# Nanobody designs against a DUF4440 domain-containing protein from Verrucomicrobiota

Target sequence: MKFHLRCFRSLVLGLMWLLPAVGAGAEPAVIAALKADQARLAAMAAGDGAALGKLMSDQLNFVHSDGRVESKKDYVQNVLAGDVAYADVKTLDVETTQISADVVVVFGVQQMRKRLGTEWSNITLRYLGVWRNEAGHWRLVAWQSARPSGNSVVPGKK

Starting nanobody, numbered sequentially along the chain: QVQLQESGGGLVQAGGSLRLSCAASGSISPPLVMGWYRQAPGKEREFVAGIYVIGITVYADSVKGRFTISRDNDTVYLQMNSLKPEDTAVYYCAAADRPRGSGLSNMDYWGQGTQVTVSS

This is the structural model for those sequences.
Amino acid sequence: MKFHLRCFRSLVLGLMWLLPAVGAGAEPAVIAALKADQARLAAMAAGDGAALGKLMSDQLNFVHSDGRVESKKDYVQNVLAGDVAYADVKTLDVETTQISADVVVVFGVQQMRKRLGTEWSNITLRYLGVWRNEAGHWRLVAWQSARPSGNSVVPGKK
Amino acid sequence: QVQLQESGGGLVQAGGSLRLSCAASGSISPPLVMGWYRQAPGKEREFVAGIYVIGITVYADSVKGRFTISRDNDTVYLQMNSLKPEDTAVYYCAAADRPRGSGLSNMDYWGQGTQVTVSS
Repeated sequence: MKFHLRCFRSLVLGLMWLLPAVGAGAEPAVIAALKADQARLAAMAAGDGAALGKLMSDQLNFVHSDGRVESKKDYVQNVLAGDVAYADVKTLDVETTQISADVVVVFGVQQMRKRLGTEWSNITLRYLGVWRNEAGHWRLVAWQSARPSGNSVVPGKK
Repeated sequence: QVQLQESGGGLVQAGGSLRLSCAASGSISPPLVMGWYRQAPGKEREFVAGIYVIGITVYADSVKGRFTISRDNDTVYLQMNSLKPEDTAVYYCAAADRPRGSGLSNMDYWGQGTQVTVSS
């Protein structure tokens, strides 16, 4: 019993030294998800429905700020047909939570001009996107956004 | 644990320039996000500029067009041009690299601060 406690203490100390070193810096999955989110913004601004499709899972539910839900197919088709367009897309804030080695949630604030039909509007959205590594390809699996009230989108402010 | 060391503060006349640096150490890889905050006497600390490891930059409106944030490996820089007396403050470097909740609103590590004084 006392001999096992000494072995246990040595093992715990070894694990403690490893855990702090492993937890420093940005994780590769977090970097990959952020790059995919930025690629999504670039593809939106370019009207590149093919690029958007490569960034989206076939399992995607895309919930718009007004509560409408689109599949990947419908979302991509509307961009390709010119039924929706985006301009001046920029990131105002971004935050990440890694759920697992293959799943990262990106929380953000994006600002853009959006055309639906013939009308352009200025939009600021607080959003979350769930990104999943699908056999080496990071794809958006779930999306939800909302319009923030008033001036709640000040960088560095909660 | 990440340690942050600022340098480059000092006294400068209005219209002048300064370049702040902040080196991050104690991390295997660069922090997810690094940024600059400032606190003037009698005021709350405020956001100045931030840069994510993937190159996203964000600026406070009060410094847009005058300040430029950049990053070289584990060092972040703030180039401050067209300095005004109201830019006088202690400037703090900050970083975040936690697996969750990391961003400009949720910094984990803070430097000691460097004084910037802009005389009229």

None of these binders has been made or assayed, so every structure and every effect on binding is a prediction.

## 1. I28L and L104Y

Changing the binder's I28 to leucine and L104 to tyrosine makes a much poorer predicted binder than the starting design, the first incumbent. I28, in CDR1, has no lasting contact with the target, while L104, in CDR3, only grazes target D93, V94 and G156. The new design cannot be placed reliably on the target. A tyrosine ring may be too bulky beside those residues, but the two changes cannot be separated.

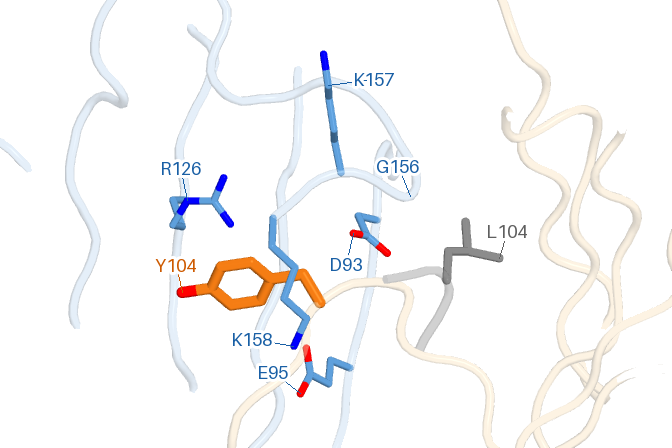
L104Y, overlaid on the earlier design's pose near target D93, E95 and G156, with the old side chain gray, the new one orange and target residues blue. Each close-up shows one of several predicted models, with close polar atoms joined by dashes; the text goes by what most predictions agree on, which may be fewer bonds.

## 2. R100N and G103I

With R100N and G103I, both in CDR3, computed binding goes down. In the incumbent, R100 brushes target T96 and T97, and G103 brushes target V94 and E95; after the changes, no dependable binding mode emerges. Glycine fits tight spaces and allows backbone angles that a β-branched isoleucine resists, so the loop may be distorted. Losing the arginine could also matter.

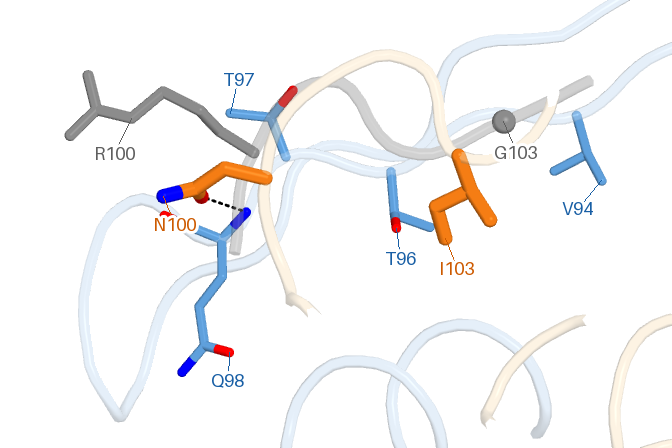
R100N and G103I beside target V94, T96, T97 and Q98.

## 3. S29P and S105N

The design carrying S29P and S105N is predicted to bind more weakly. CDR1 position 29 makes no persistent target contact as either residue. In CDR3, S105 rests against target G156 and K158. Asparagine keeps the G156 contact, gives up K158, and hydrogen-bonds to target D93 and the backbone of G156 and K157.

These added bonds do not explain the decline. They may barely repay the cost of stripping water from polar groups, or proline may constrain CDR1 unfavorably.

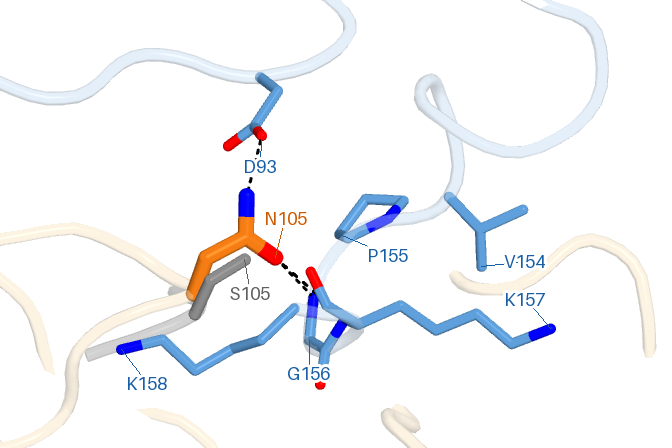
S105N with target D93 and the loop from V154 to K158.

## 4. D97S and P99I

Together, D97S and P99I are strongly disfavored by the calculation. Both lie in CDR3, where D97 has no stable target contact and P99 forms a backbone-to-backbone hydrogen bond with target Q98. The changed binder has no trustworthy pose. Isoleucine could in principle make the same bond, but proline's ring restricts the backbone and may hold the loop ready to meet the target strand. D97 might also support the loop from within.

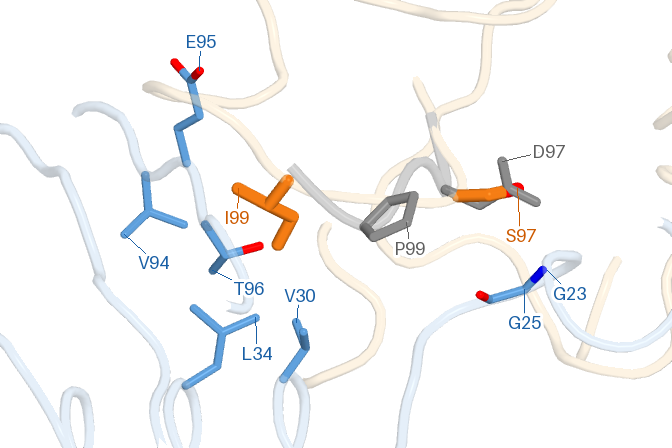
P99I and D97S, overlaid on the earlier design's pose, with target residues including V30, L34 and V94 to T96.

## 5. S29Y and V58F

Computed binding drops sharply with S29Y and V58F. Binder S29 is not a regular contact, whereas V58, in CDR2, sits against target L92 and P155. With both aromatic rings present, the binder's placement becomes uncertain. Phenylalanine may overfill the space that valine occupies, though the CDR1 tyrosine could share responsibility.

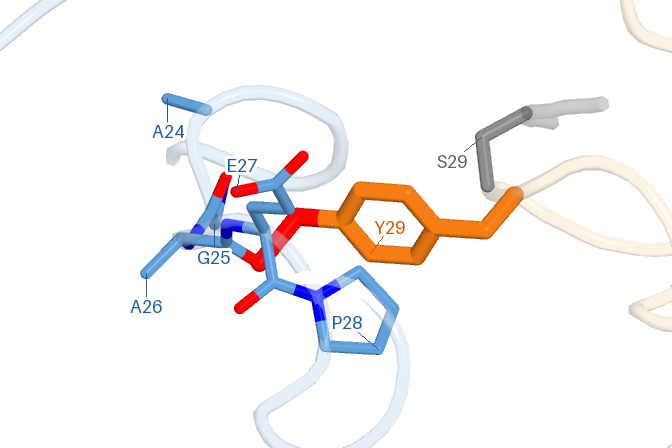
S29Y near the target stretch from A24 to P28.

## 6. S27V and G103D

Combining S27V in CDR1 with G103D in CDR3 gives a design predicted to bind far worse. S27 does not steadily engage the target, G103 lightly touches target V94 and E95, and no convincing complex is found once they are replaced. Aspartate would bring a negative charge near the acidic E95 and remove glycine's flexibility. This is the second losing design to replace G103, which suggests that a side chain is hard to accommodate there.

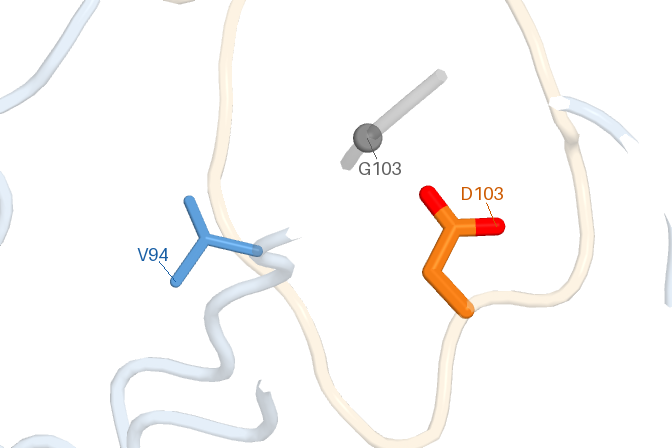
G103D, overlaid on the earlier design's pose beside target V94.

## 7. I54F and L104A

The pair I54F and L104A is predicted to bind much more weakly. In the incumbent, CDR2 residue I54 lies against L34 and K35 of the target helix, and L104 makes only glancing contacts. The new pose is too uncertain to interpret. Phenylalanine may be too large for this spot on the helix, while alanine may remove support that leucine gives CDR3.

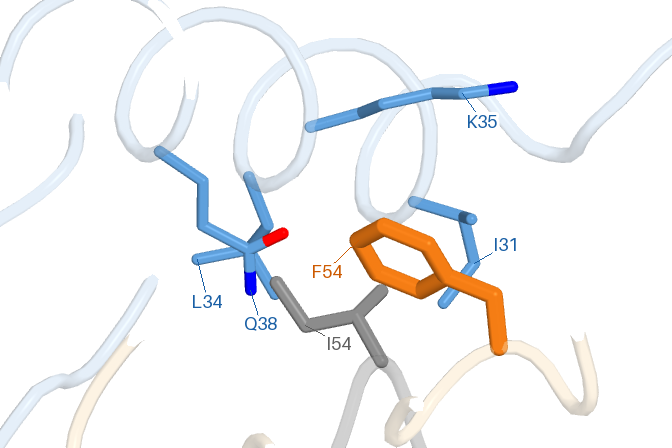
I54F beside target I31, L34, K35 and Q38.

## 8. S29I and I56V

S29I with I56V yields a far poorer predicted binder. S29 has no consistent target contact to lose, but I56, in CDR2, touches both Q38 on the target helix and T91 on a target strand. The design no longer settles into a credible pose. Valine is one carbon shorter and may fail to span the two surfaces. However, all three designs that replace S29 have lost, so that change remains a suspect too.

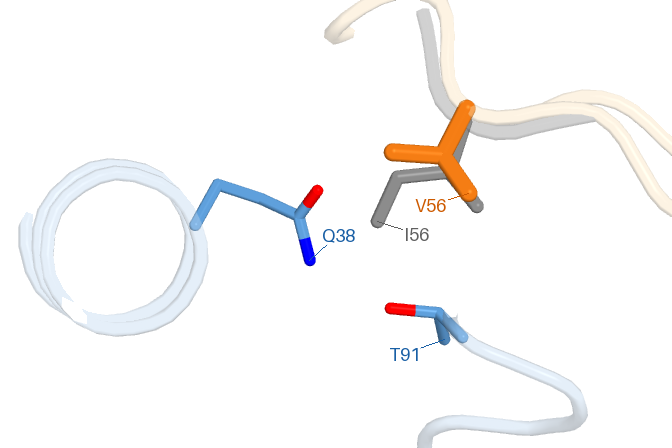
I56V, overlaid on the earlier design's pose near target Q38 and T91.

## 9. I56L and G101K

With I56L and G101K, computed binding goes up. Binder L56 keeps the contacts with target Q38 and T91, using the same volume as isoleucine but branching farther from the backbone. In CDR3, G101 had a backbone hydrogen bond with target T96; K101 instead lies along target E95. It also comes near the like-charged target K158, and binder S105 loses its contact with that residue.

Lysine's long, positively charged side chain plausibly suits the glutamate, and leucine may fit its site better, but neither change is tested alone. Both carry forward in the new incumbent.

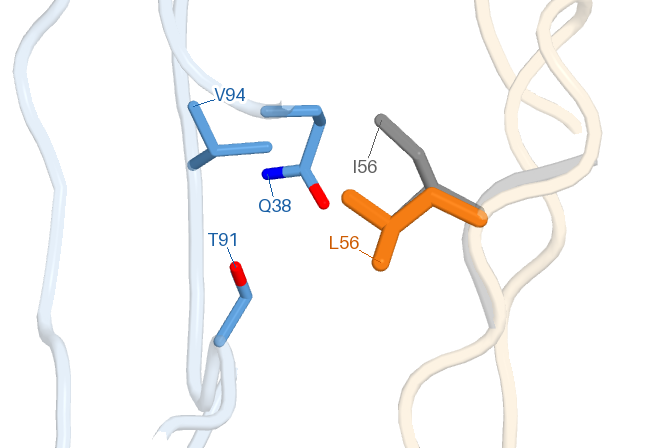
I56L near target Q38, T91 and V94, with the old binder overlaid on the new pose.

## 10. I54V and V58I

The calculation favors I54V and V58I, both in CDR2, over the incumbent. V54 retains the contacts with target L34 and K35 despite being smaller. I58 keeps target L92 and P155 and extends to D93. Elsewhere, framework K64 is no longer close to target K90, which separates two positive charges.

A compact side chain seems sufficient against the helix, while one extra carbon at position 58 may fill space without the bulk of phenylalanine. The gain belongs to the pair, and this design becomes the incumbent.

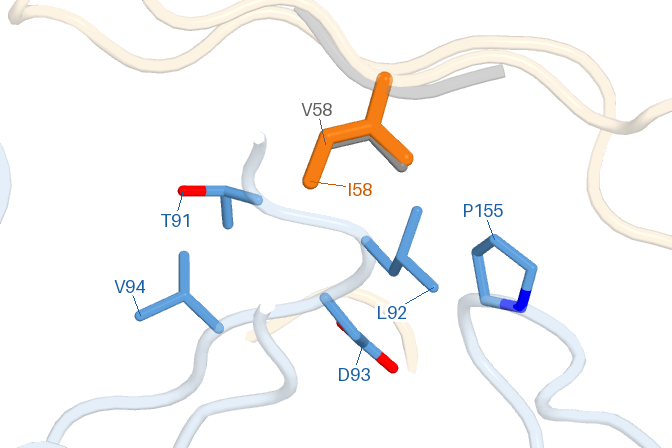
V58I with target T91 to V94 and P155.

## 11. K101S and G103H

Introducing K101S and G103H lowers computed binding steeply. S101 hydrogen-bonds to target E95 in place of lysine's contact, and the nearby like charge of target K158 is no longer an issue. H103 hydrogen-bonds to target D93 and presses against D93, E95 and G156, far more contact than glycine made. Binder V54 also reaches target I31, while binder K64 again approaches target K90.

Apart from that renewed repulsion, the contacts offer little explanation for so large a loss. Giving up a positive charge near E95 may be costly, or histidine may strain the loop, consistent with the other replacements of G103.

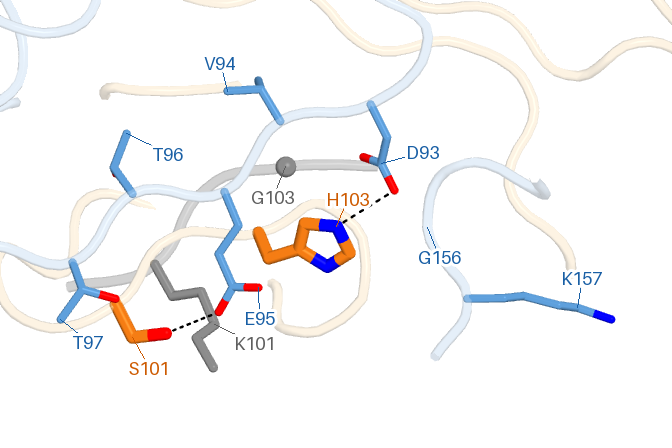
G103H and K101S with target D93 to T97, G156 and K157.

## 12. V54I and P99I

Restoring isoleucine through V54I while adding P99I produces a design predicted to bind much worse. I54 touches target L34 and K35 just as valine does. In the incumbent, P99 contacts target E27 and Q98 and shares a backbone hydrogen bond with Q98. I99 keeps none of this, and the binder shifts on the target. Since earlier incumbents tolerated I54, the loss of proline is the likelier cause.

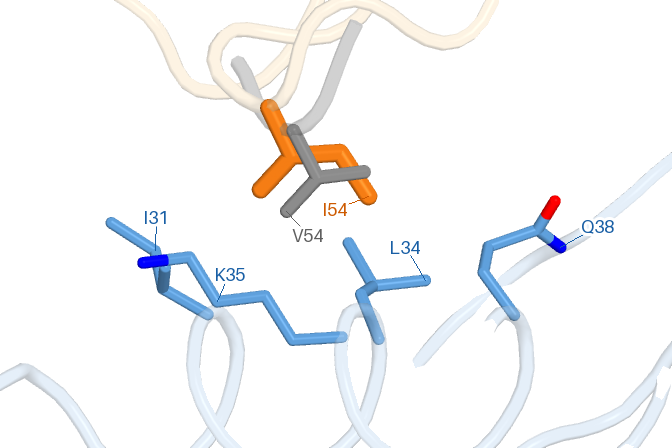
V54I beside target I31, L34, K35 and Q38.

## 13. L56I and P99I

L56I paired with P99I is also heavily disfavored by the calculation. Position 56 still meets target Q38 and T91, while I99 again loses the contacts with target E27 and Q98. Binder R100 takes up a backbone hydrogen bond with target Q98, and binder R98 touches target I31, but these gains do not compensate.

P99I has now accompanied a large loss with three different partners. That points to a need for proline, probably to shape CDR3, although the change is never made alone.

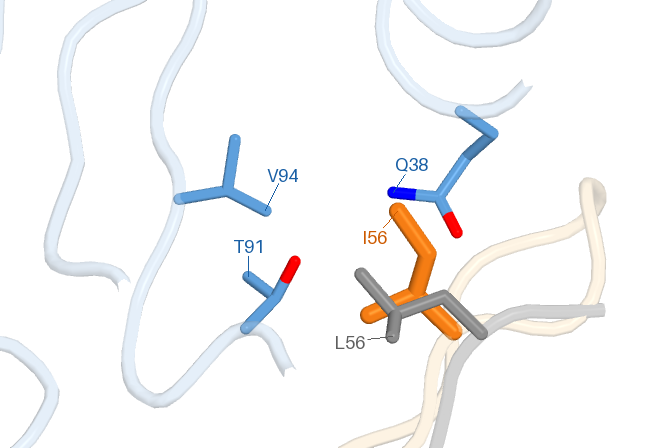
L56I near target Q38, T91 and V94.

## 14. L56Y and S102P

The design with L56Y and S102P is predicted to bind far more weakly. In the incumbent, L56 touches target Q38 and T91, and CDR3 residue S102 pairs through its backbone with target T96. No reliable pose remains after the changes. Proline has no backbone NH to donate and fits poorly into strand pairing, so it may break the link to T96. Tyrosine may also crowd a site that accepts leucine and isoleucine.

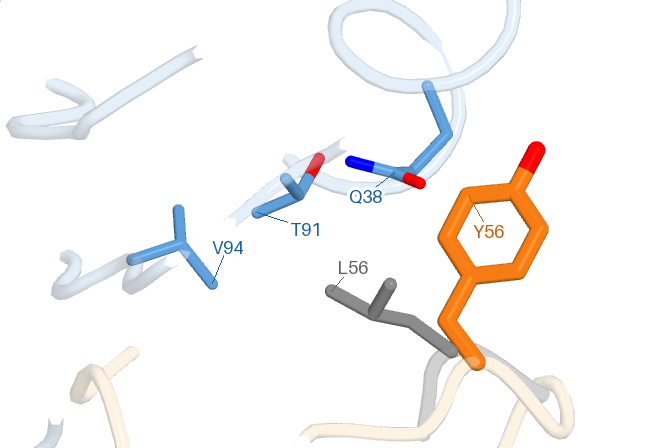
L56Y, overlaid on the earlier design's pose near target Q38, T91 and V94.

## 15. V33I and S102V

V33I and S102V make a better predicted binder. CDR1 position 33 has no sustained target contact before or after, so any effect there is probably indirect. V102 preserves the backbone hydrogen bond with target T96 and adds a hydrophobic contact with target V30. Around it, binder L32 moves from target V30 to I31, and the backbone bond with target Q98 passes from P99 to R100, with P99 no longer resting against Q98.

Valine favors an extended backbone and offers a nonpolar surface to the helix, which may explain the gain, though V33I could contribute. Both changes are kept.

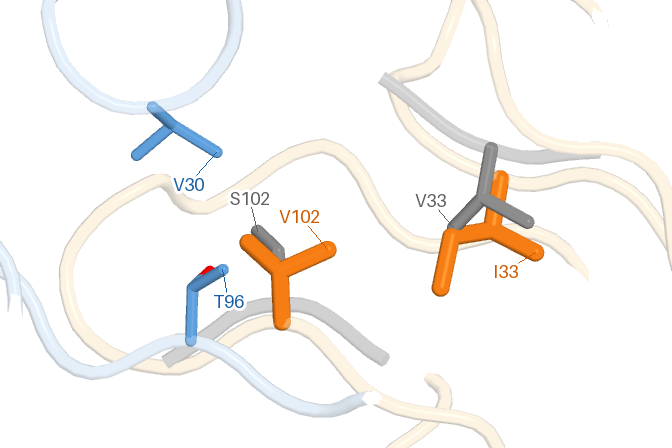
S102V and V33I, shown with target V30 and T96.

## What the target wants from a binder

Design 15 is the best overall. It carries V33I, I54V, I56L, V58I, G101K and S102V, has a confidently modelled interface, and is predicted to bind far more tightly than the starting nanobody.

Final sequence: QVQLQESGGGLVQAGGSLRLSCAASGSISPPLIMGWYRQAPGKEREFVAGIYVVGLTIYADSVKGRFTISRDNDTVYLQMNSLKPEDTAVYYCAAADRPRKVGLSNMDYWGQGTQVTVSS

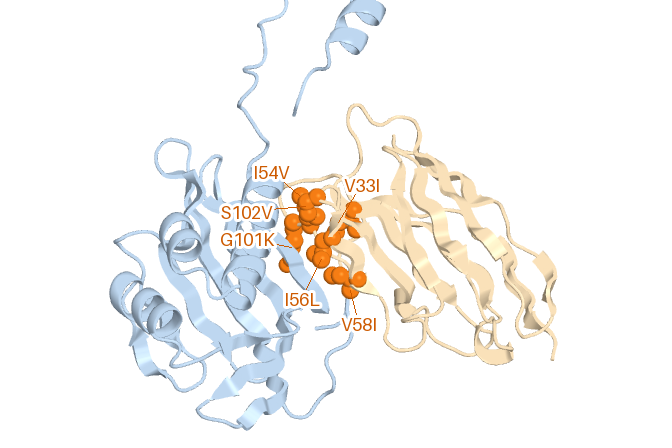
The final complex, with the target pale blue, the binder pale orange and side chains that differ from the start as orange spheres.

The predictions favor small to medium aliphatic side chains along the target's helix and neighboring strand. Binder L32 and V53 meet target I31; V54 covers I31, L34 and K35; L56 spans Q38 and T91; and I58 lies against L92, D93 and P155. Two original aromatic residues complete this surface: binder Y52 contacts target L34 and V94 and hydrogen-bonds to the V94 backbone, while framework F47 rests on target P155.

In CDR3, the predictions favor backbone pairing with the target strand, from binder R100 to target Q98 and from binder V102 to target T96, with the valine side chain against target V30. The acidic target E95 takes a salt bridge from binder K101 and a hydrogen bond from binder S105, which also touches target G156. Two like-charge approaches remain, binder K64 with target K90 and binder K101 with target K158, and whether relieving either alone would help is untested.

The calculations argue for keeping the binder's P99 and G103, and for caution in replacing S29 or L104. They argue against aromatic rings at binder positions 54, 56 and 58 and proline at 102, although each of these lessons comes from paired changes. Extra hydrogen bonds alone are a poor guide on this target, where the predictions favor modest adjustments to aliphatic packing and a CDR3 that keeps its backbone paired with the strand.